# Designing a minibinder for a DMP19 family protein

How should a small helical protein grip a surface that is greasy in one place and negatively charged in the next? The target, a DMP19 family protein from Crocinitomicaceae (the sequence may be only one domain of it), poses this problem. Aromatic rings on its binding site call for nonpolar partners, while nearby acids call for positive charge or hydrogen bonds. A side chain that satisfies one may waste the other.

Target sequence: MKQHLTNLTADNKDNIYGQIMDELWDKCNDGFALQELNEFEKPLIISQIIEDSINGGGINTYFFNNADKYTTAGLDAFQKLGMTEVYEIFKQAVDAFPAAEIPQDLEACRQIMESLPEENPADETWTTLTDAFYNLDPNYFMDKKLEYMLKHVDSH

Starting binder, 89 residues: MKKLIKWLIKNAIKFAKKIFKGGDEEGEKVYEKIKELLSDVENATPEEIEERREIIDRLAPFASEPYRPRLRYAVNNLFDVLLEKARRK

This is the structural model for those sequences.
């Protein structure tokens, strides 16, 4: 991380960001070994897991594939990264889940989601929040993560 | 799986709409083509799925840079799920 950041310029930030994230993915075995990441590295990967899931199929798909797995860690990650807008979107998405708590068990979560009517308030809310997520600045996530990395590089 | 496929279809059409609809006449035509290829895809054969993926891949380079990878993620995720479903039949 430090070695790449010493070379950071406006012109190479996409390449520097990509190199750092690739090394973090390798370190955690593509997400299968998150415990290999330290406490400063975990938010960078946890946020990317959530971002990728929402990009691949919207907030509905995120819950359908992950249940409650990343709820607490994701909110914590977005807060640590200074991603206020994404934190608020994700928090509202979590609050819109149509049960008292999101099940920890994936099959239980899927059963709740499968039982909902074709049109329901949760899917309407998640559609709106997914649109808000997609309307963020294209460089939002990279810029927030680079800023976070620069703030923490000398401490860790 | 039925709701997941419906959400993936809606999401992919949403990206195509955001990228192409409301631009120029060529963008509107691209949007309508992608929407056509994604509509009723739930029952497509594996051969039809791969053919539709190739057509959409040839249309995706006309998207602006920020949205091109997002459209590809959405379409590939949808079609991978559909191919997995077809193998289980």
């Amino acid at each position: 991380m430090k070695q790449h950041l010493t070379n950071l310029t406006a012109d190479n930030k996409d390449n520097i960001y990509g190199q750092i994230m690739d090394e973090l993915w390798d370190k955690c075995n593509d997400g299968f070994a998150l415990q290999e990441l330290n406490e400063f590295e975990k938010p960078l990967i946890i946020s990317q897991i959530i971002e990728d899931s929402i990009n691949g199929g919207g907030i509905n798909t995120y819950f359908f594939n992950n249940a409650d797995k990343y709820t607490t860690a994701g909110l914590d990650a977005f807060q640590k990264l200074g991603m206020t807008e994404v934190y608020e979107i994700f928090k509202q998405a979590v609050d819109a889940f149509p049960a008292a708590e999101i099940p920890q068990d994936l099959e239980a979560c899927r059963q709740i989601m499968e039982s909902l009517p074709e049109e329901n308030p949760a899917d309407e809310t998640w559609t709106t929040l997914t649109d808000a997520f997609y309307n963020l600045d294209p460089n939002y996530f990279m810029d927030k993560k680079l800023e976070y990395m620069l703030k923490h590089v000398d401490s860790h | 799986m039925k709701k997941l496929i419906k959400w993936l279809i809606k999401n992919a059409i949403k990206f195509a709409k955001k990228i192409f609809k409301g631009g120029d006449e060529e963008g509107e035509k691209v949007y309508e083509k992608i929407k056509e290829l994604l509509s009723d895809v739930e029952n497509a054969t594996p051969e039809e799925i791969e053919e539709r993926r190739e057509i959409i891949d040839r249309l995706a380079p006309f998207a602006s840079e920020p949205y091109r990878p997002r459209l590809r993620y959405a379409v590939n995720n949808l079609f991978d799920v559909l191919l997995e479903k077809a193998r289980r039949k």

On the target, Phe64, Met113 and Tyr134 offer nonpolar surface, and Glu114, Glu118, Asp123 and Asp131 supply negative charge. Asn55, Gly56 and Pro138 form a further patch. The binder meets the site with two of its helices. Helix 1 covers most of it: binder Leu4 packs against target Thr61 and Phe64, Trp7 sits over Asn60, Phe64 and Met113, and Lys14 forms a salt bridge with Asp131. Helix 4 covers the smaller patch through binder Pro66, Arg70, Tyr73 and Asn77.

All structures and binding effects below are computed, not measured. Each variant is built on the incumbent, the best design so far, and replaces it only if its predicted binding is better.

## Leu4Tyr + Lys14Ile

Both mutations lie on helix 1 of the binder. What the Leu4Tyr + Lys14Ile variant does to predicted binding, relative to the incumbent, is improve it, and both mutations are carried forward. Leu4 packs on target Thr61 and Phe64; Tyr4 keeps that packing and adds a hydrogen bond to Asn65. Lys14 gives up its salt bridge with target Asp131, but Ile14 still packs there and now also reaches Tyr134. A likely reason is that each new side chain suits its mixed surroundings: tyrosine pairs a ring with a polar hydroxyl, and isoleucine offers nonpolar surface to an aromatic ring. The two changes arrive together, so their shares can't be separated.

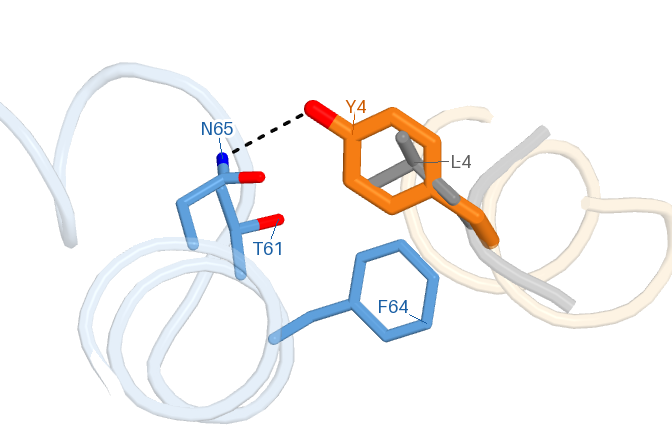
Leu4Tyr in close-up, with the old side chain in gray, the new one in orange and target residues Thr61, Phe64 and Asn65 in blue. In every panel, a dashed line is a polar contact in that particular model; a bond that most other predictions lack is treated as absent in the text.

## Tyr4Leu + Arg70Gln + Asn77His

This variant returns position 4 to leucine and alters two helix 4 residues. With Tyr4Leu + Arg70Gln + Asn77His in place, predicted binding to the target is weaker than for the incumbent, which stays as it is. In the incumbent, Tyr4 packs on target Thr61 and Phe64 and bonds to Asn65, while the side chains of Arg70 and Asn77 hydrogen-bond to the backbone of target Pro138 and Gly56. The model places none of the three replacements reliably, so their new contacts can't be read. Leucine certainly can't replace tyrosine's hydrogen bond, which may contribute to the loss, but the variant doesn't single out any one mutation.

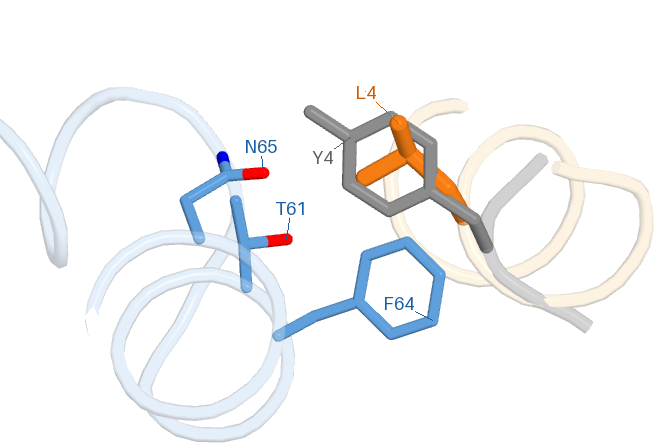
Tyr4Leu in close-up, with target residues Thr61, Phe64 and Asn65.

## Phe15Leu + Lys18His

Both positions are on helix 1, facing target Tyr134. Once the Phe15Leu + Lys18His variant is adopted, the binder is predicted to bind the target much more tightly, and it becomes the incumbent. Leu15 packs on Tyr134 just as Phe15 did. Lys18 packs on target Tyr134 and Asn135 and bonds to Asn135; His18 keeps these contacts and adds packing on Asp131 and hydrogen bonds to both its side chain and its backbone. Elsewhere, binder Lys17 gains a salt bridge with Asp131. Histidine combines a flat ring with polar nitrogens, which plausibly suits a spot where an aromatic residue lies beside an acid. The smaller leucine may also help, but that isn't tested alone.

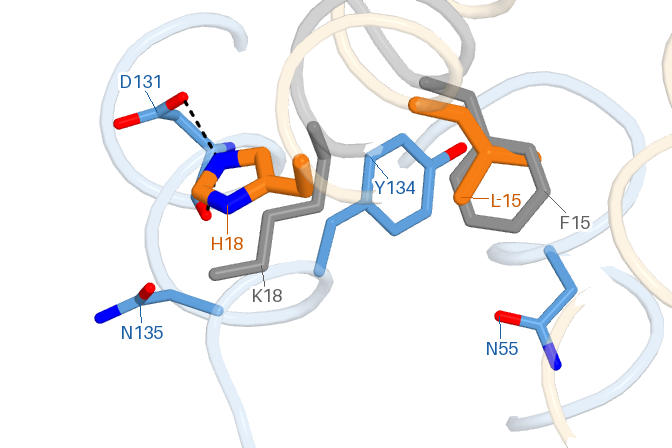
Lys18His and Phe15Leu in close-up, with target residues Asn55, Asp131, Tyr134 and Asn135.

## Trp7Phe + Asn77Ser

One mutation trims a large ring on helix 1, and the other shortens a polar side chain on helix 4. What the Trp7Phe + Asn77Ser variant does to predicted binding, relative to the incumbent, is reduce it, so neither mutation is kept. Trp7 packs on target Asn60, Thr61, Phe64, Met113 and Asp123; Phe7 keeps only Asn60, Phe64 and Met113. Asn77 hydrogen-bonds to the backbone of target Gly56, whereas Ser77 makes only slight contact with that glycine. Both replacements are smaller than the originals, and the lost reach probably accounts for the missing contacts. How much each contributes remains open.

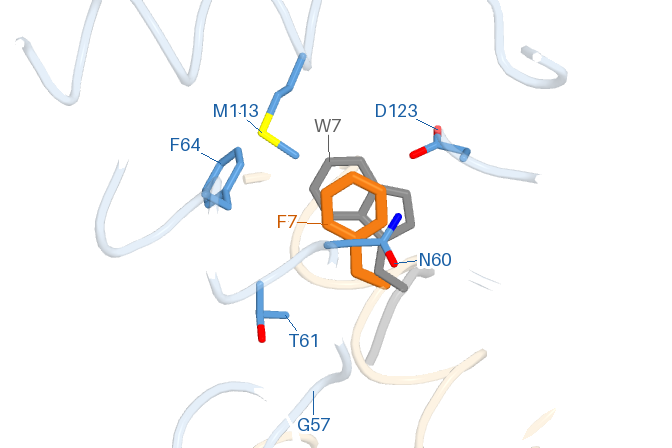
Trp7Phe in close-up, with target residues Gly57, Asn60, Thr61, Phe64, Met113 and Asp123.

## Arg70Gln + Asn77Asp

Here both mutations fall on helix 4. With Arg70Gln + Asn77Asp in place, predicted binding to the target is much weaker than for the incumbent, which is retained. Arg70 packs on target Asn55 and hydrogen-bonds to the backbone of Pro138; Gln70 keeps the packing and loses the bond. Asn77 gives up its bond to the backbone of target Gly56, and Asp77 scarcely meets that residue. Together the mutations remove a positive charge and add a negative one, an unfavorable shift, one would expect, against a target site rich in acids. The variant doesn't show which change costs more.

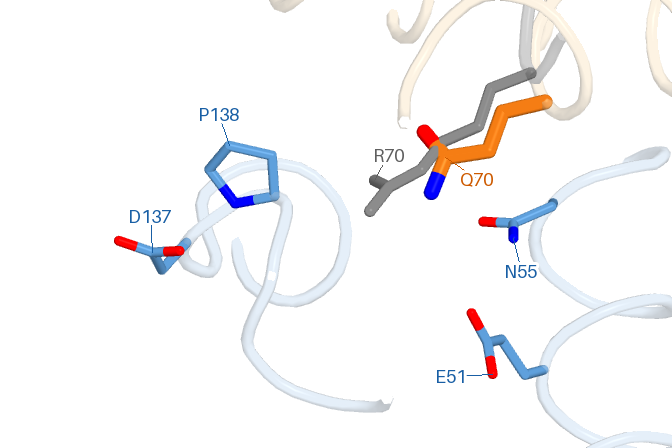
Arg70Gln in close-up, with target residues Glu51, Asn55, Asp137 and Pro138.

## Trp7Asp + Asn43Glu + Arg52Tyr

Position 7 changes from a large ring to a small acid, while positions 43 and 52 lie on helices 2 and 3, away from any steady target contact. Once the Trp7Asp + Asn43Glu + Arg52Tyr variant is adopted, the binder is predicted to bind the target more tightly, and all three mutations are carried forward. Trp7's broad packing shrinks to target Asn60, to which Asp7 also hydrogen-bonds. Asp7 does sit near target Asp123, a like charge that should count against it. Around it the contacts rearrange: binder Met1 packs on Phe64, and the backbones of Lys2 and Lys3 bond to Glu114, while the Lys3 side chain loses its bonds to the backbone of Met113 and Leu116, and Tyr4 loses its bond to Asn65. The polar match with Asn60 may help, but the contacts don't settle which mutation brings the gain.

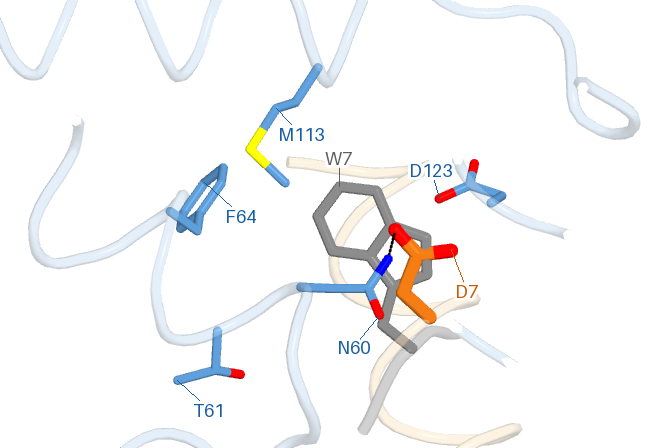
Trp7Asp in close-up, with target residues Asn60, Thr61, Phe64, Met113 and Asp123.

## Tyr4Leu + Ile14Lys + Tyr73Trp

Two positions on helix 1 go back to their starting residues, and a helix 4 tyrosine becomes tryptophan. What the Tyr4Leu + Ile14Lys + Tyr73Trp variant does to predicted binding, relative to the incumbent, is reduce it greatly, and the incumbent stands. Tyr4 now bonds to target Thr61, packs on Thr61 and Phe64, and bonds through its backbone to Glu114; Leu4 keeps only the packing on Phe64. Lys14 regains a salt bridge with Asp131 and still packs on Tyr134. Trp73 trades packing on Asn55 and Gly56 for a side-chain bond to the backbone of Asp52. The clearest loss is at position 4, where leucine has no polar group to offer, though the three mutations are tested only as a set.

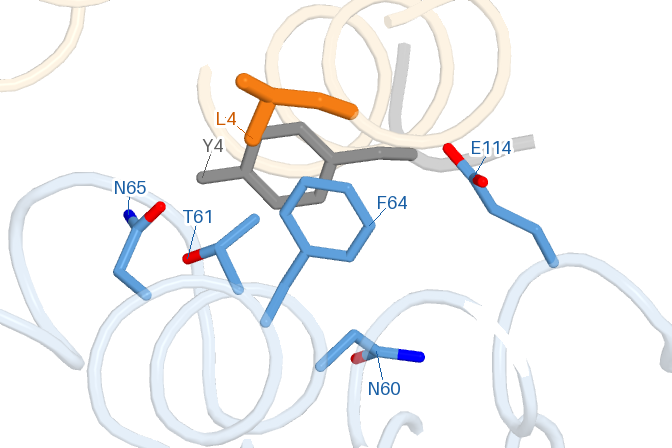
Tyr4Leu in close-up, with target residues Asn60, Thr61, Phe64, Asn65 and Glu114.

## Tyr4Phe + Lys17Val

Tyr4Phe removes a single hydroxyl, and Lys17Val removes a positive charge further along helix 1. With Tyr4Phe + Lys17Val in place, predicted binding to the target is much weaker than for the incumbent, so both mutations are dropped. Phe4 keeps the packing on target Thr61 and Phe64 and the backbone bond to Glu114, but not the side-chain bond to Thr61. Lys17's salt bridge with Asp131 vanishes, and Val17 makes no steady contact. Each mutation thus removes a polar or charged interaction without a replacement, a reasonable explanation for the loss as a whole.

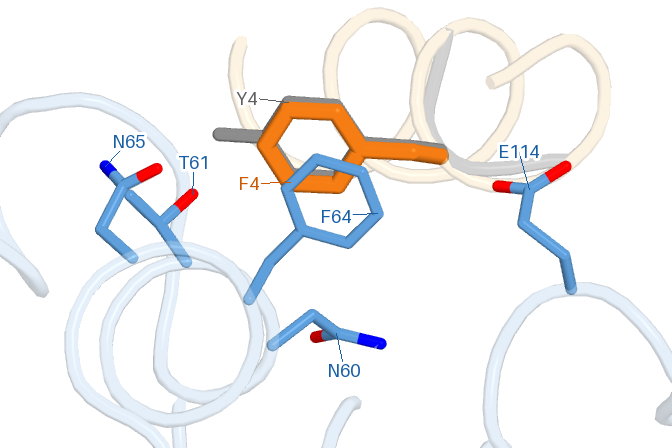
Tyr4Phe in close-up, with target residues Asn60, Thr61, Phe64, Asn65 and Glu114.

## Leu8Met + Tyr73Trp

Position 8 lies on helix 1 near target Gly57, and position 73 on helix 4 near Asn55. Once the Leu8Met + Tyr73Trp variant is adopted, the binder is predicted to bind the target more tightly, and it becomes the incumbent. Leu8 packs on Gly57; Met8 touches Gly56, Gly57 and Thr61, but only lightly. Tyr73 packs on Asn55 and Gly56, whereas Trp73 stays on Asn55 and hydrogen-bonds to the backbone of Asp52. Tryptophan's larger ring carries a polar NH, so it can plausibly pack and bond at once. The methionine's share is unknown.

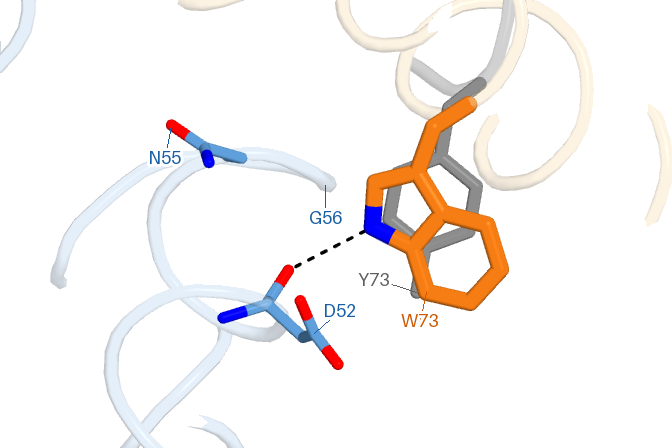
Tyr73Trp in close-up, with target residues Asp52, Asn55 and Gly56.

## Glu65Lys + Asn77Phe + Phe79Val

All three mutations are on helix 4, and only position 77 comes near the target. What the Glu65Lys + Asn77Phe + Phe79Val variant does to predicted binding, relative to the incumbent, is reduce it greatly, and none is kept. Phe77 grazes target Gly56 no more firmly than Asn77 does, and positions 65 and 79 have no steady contact before or after. The visible losses are on helix 1: the backbone bonds from binder Lys2 and Lys3 to Glu114, and Tyr4's bond to Thr61. The contacts don't show why mutations on helix 4 should have this effect.

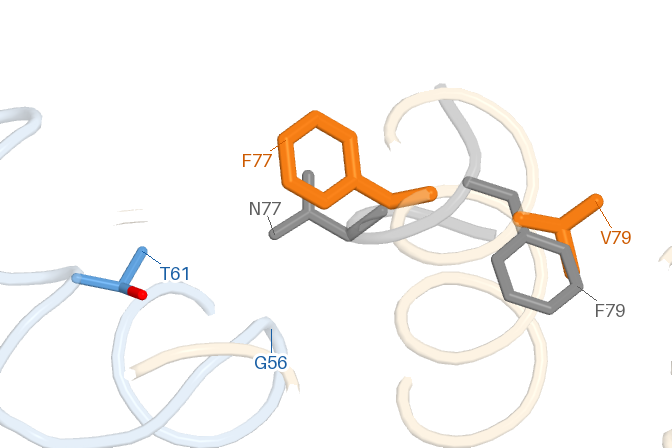
Asn77Phe and Phe79Val in close-up, with target residues Gly56 and Thr61.

## Lys3Leu + Lys10Asn + Asn77Glu

Two helix 1 lysines become uncharged, and a helix 4 asparagine becomes an acid. With Lys3Leu + Lys10Asn + Asn77Glu in place, predicted binding to the target is much weaker than for the incumbent, which remains. Lys3 forms a salt bridge with target Asp123, packs on Leu116 and bonds through its backbone to Glu114; Lys10 packs on and bonds to Thr127. The model gives no dependable position for any of the replacements. The binder loses two positive charges and gains a negative one, probably a poor trade against an acidic site, but the shares stay unresolved.

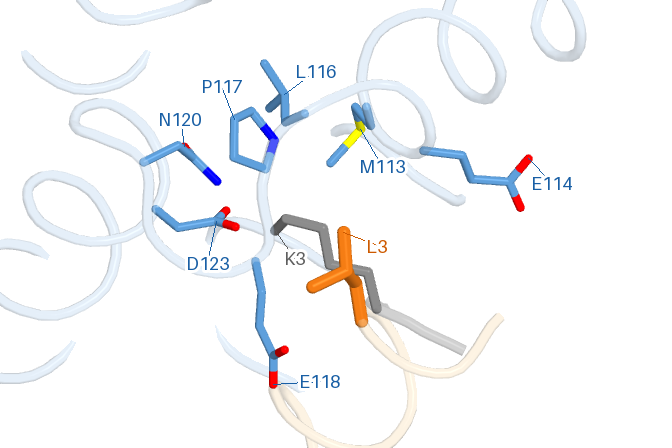
Lys3Leu in close-up, with target residues Met113, Glu114, Leu116, Pro117, Glu118, Asn120 and Asp123.

## Trp73Phe + Asn77Phe

This variant places two phenylalanines on the target-facing side of helix 4. Once the Trp73Phe + Asn77Phe variant is adopted, the binder is predicted to bind the target much more loosely, so the incumbent is kept. Phe73 packs on target Asp52, Asn55 and Gly56, and Phe77 packs on Gly56 and Thr61, so there is more packing than before. What disappears is Trp73's side-chain bond to the backbone of Asp52, which phenylalanine can't make. That may matter more than the added nonpolar contact, though the pair isn't separated.

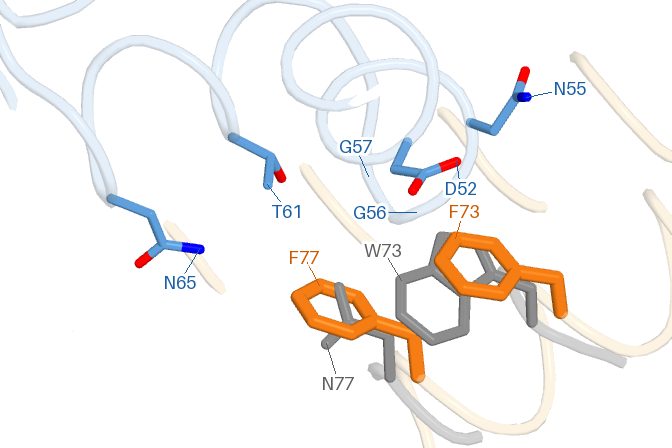
Trp73Phe and Asn77Phe in close-up, with target residues Asp52, Asn55, Gly56, Gly57, Thr61 and Asn65.

## Lys2Leu + Met8Gln

Both mutations are near the start of helix 1. What the Lys2Leu + Met8Gln variant does to predicted binding, relative to the incumbent, is reduce it, and neither is adopted. Leu2 keeps the bond to target Glu114, since the backbone makes it, and Gln8 has the same light contact with Gly56, Gly57 and Thr61 as Met8. The contacts therefore offer little explanation. Losing a positive charge near Glu114 is one possible cause.

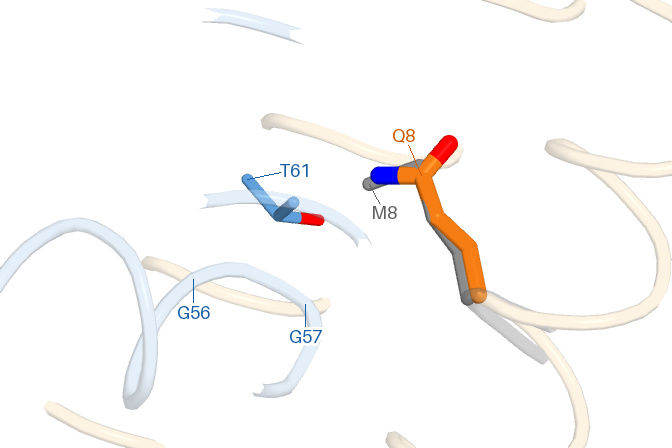
Met8Gln in close-up, with target residues Gly56, Gly57 and Thr61.

## Arg70Lys + Asn77Phe

Position 70 keeps its positive charge, while position 77 becomes a large nonpolar ring. With Arg70Lys + Asn77Phe in place, predicted binding to the target is about the same as for the incumbent, which therefore stays. Arg70's bond to the backbone of target Pro138 gives way to Lys70 packing on Asn55. Phe77 packs on Gly56 and Thr61, where Asn77 has only slight contact. The gains and losses may roughly cancel.

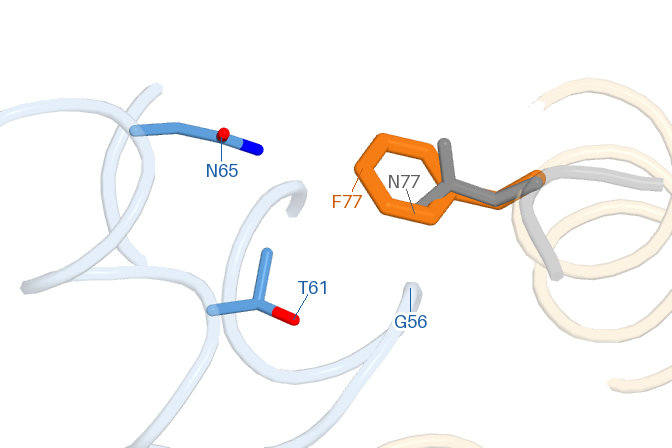
Asn77Phe in close-up, with target residues Gly56, Thr61 and Asn65.

## Asn77Phe + Leu82Met

Phenylalanine at position 77 is now paired with a change further along helix 4. Once the Asn77Phe + Leu82Met variant is adopted, the binder is predicted to bind the target much more loosely, and the incumbent is unchanged. Phe77 only skims target Gly56, as Asn77 does, and position 82 has no steady target contact with either residue. The contacts leave this large loss unexplained.

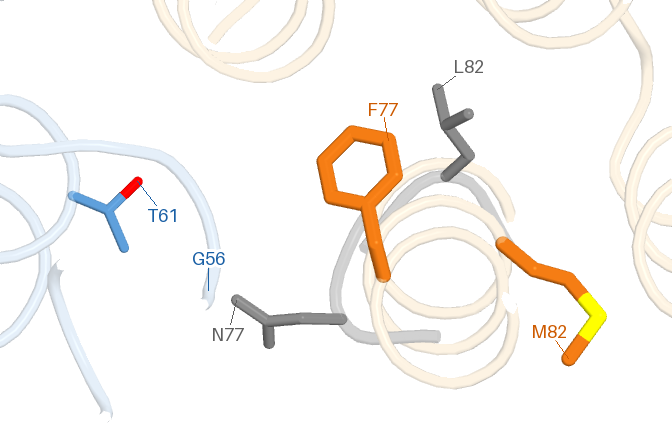
Asn77Phe and Leu82Met in close-up, with target residues Gly56 and Thr61.

## The best design

The overall best is the incumbent set by Leu8Met + Tyr73Trp. Relative to the start it carries Leu4Tyr, Trp7Asp, Leu8Met, Lys14Ile, Phe15Leu, Lys18His, Asn43Glu, Arg52Tyr and Tyr73Trp, and its predicted binding is far stronger.

Final binder: MKKYIKDMIKNAIILAKHIFKGGDEEGEKVYEKIKELLSDVEEATPEEIEEYREIIDRLAPFASEPYRPRLRWAVNNLFDVLLEKARRK

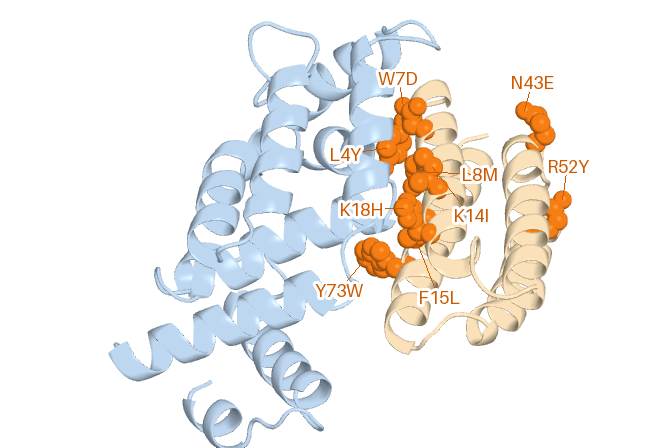
The whole final complex, with the target in pale blue, the binder in pale orange and the side chains that differ from the start as orange spheres.

## What this target wants from a binder

The predictions favor a helix 1 that matches the target's alternating chemistry residue by residue. Position 4 wants an aromatic ring with a hydroxyl: tyrosine packs on Thr61 and Phe64 and can also hydrogen-bond, and every variant that replaces it with leucine or phenylalanine is predicted to be worse, always alongside other mutations. Positions 14 and 15 appear to suit medium-sized nonpolar side chains beside Tyr134, and position 18 a histidine that reaches both Tyr134 and Asp131. At position 7, aspartate bonding to Asn60 appears in a better variant and phenylalanine in a worse one, so nonpolar bulk is not essential there.

Positive charge seems worth keeping at positions 3, 10 and 17, where lysines meet Asp123, Thr127 and Asp131. More charge is not automatically better, however: at position 14, isoleucine arrives with a predicted gain and the return to lysine with a loss, despite a salt bridge.

On helix 4, position 73 favors tryptophan, which packs on Asn55 and bonds to the backbone of Asp52, although it also appears in one losing set. Position 70 seems to want a positive side chain: both glutamine variants are worse, while lysine, paired with Asn77Phe, breaks even. At position 77 no replacement for asparagine improves predicted binding, and both acids come with large losses. Phenylalanine there ranges from neutral to much worse depending on its companions, so its own effect is uncertain.

What to avoid, then, is stripping polar groups from side chains that both pack and bond, removing lysines that face acids, and assuming that more nonpolar contact will raise predicted binding. Because every variant combines mutations, these are preferences to test one at a time, not settled rules.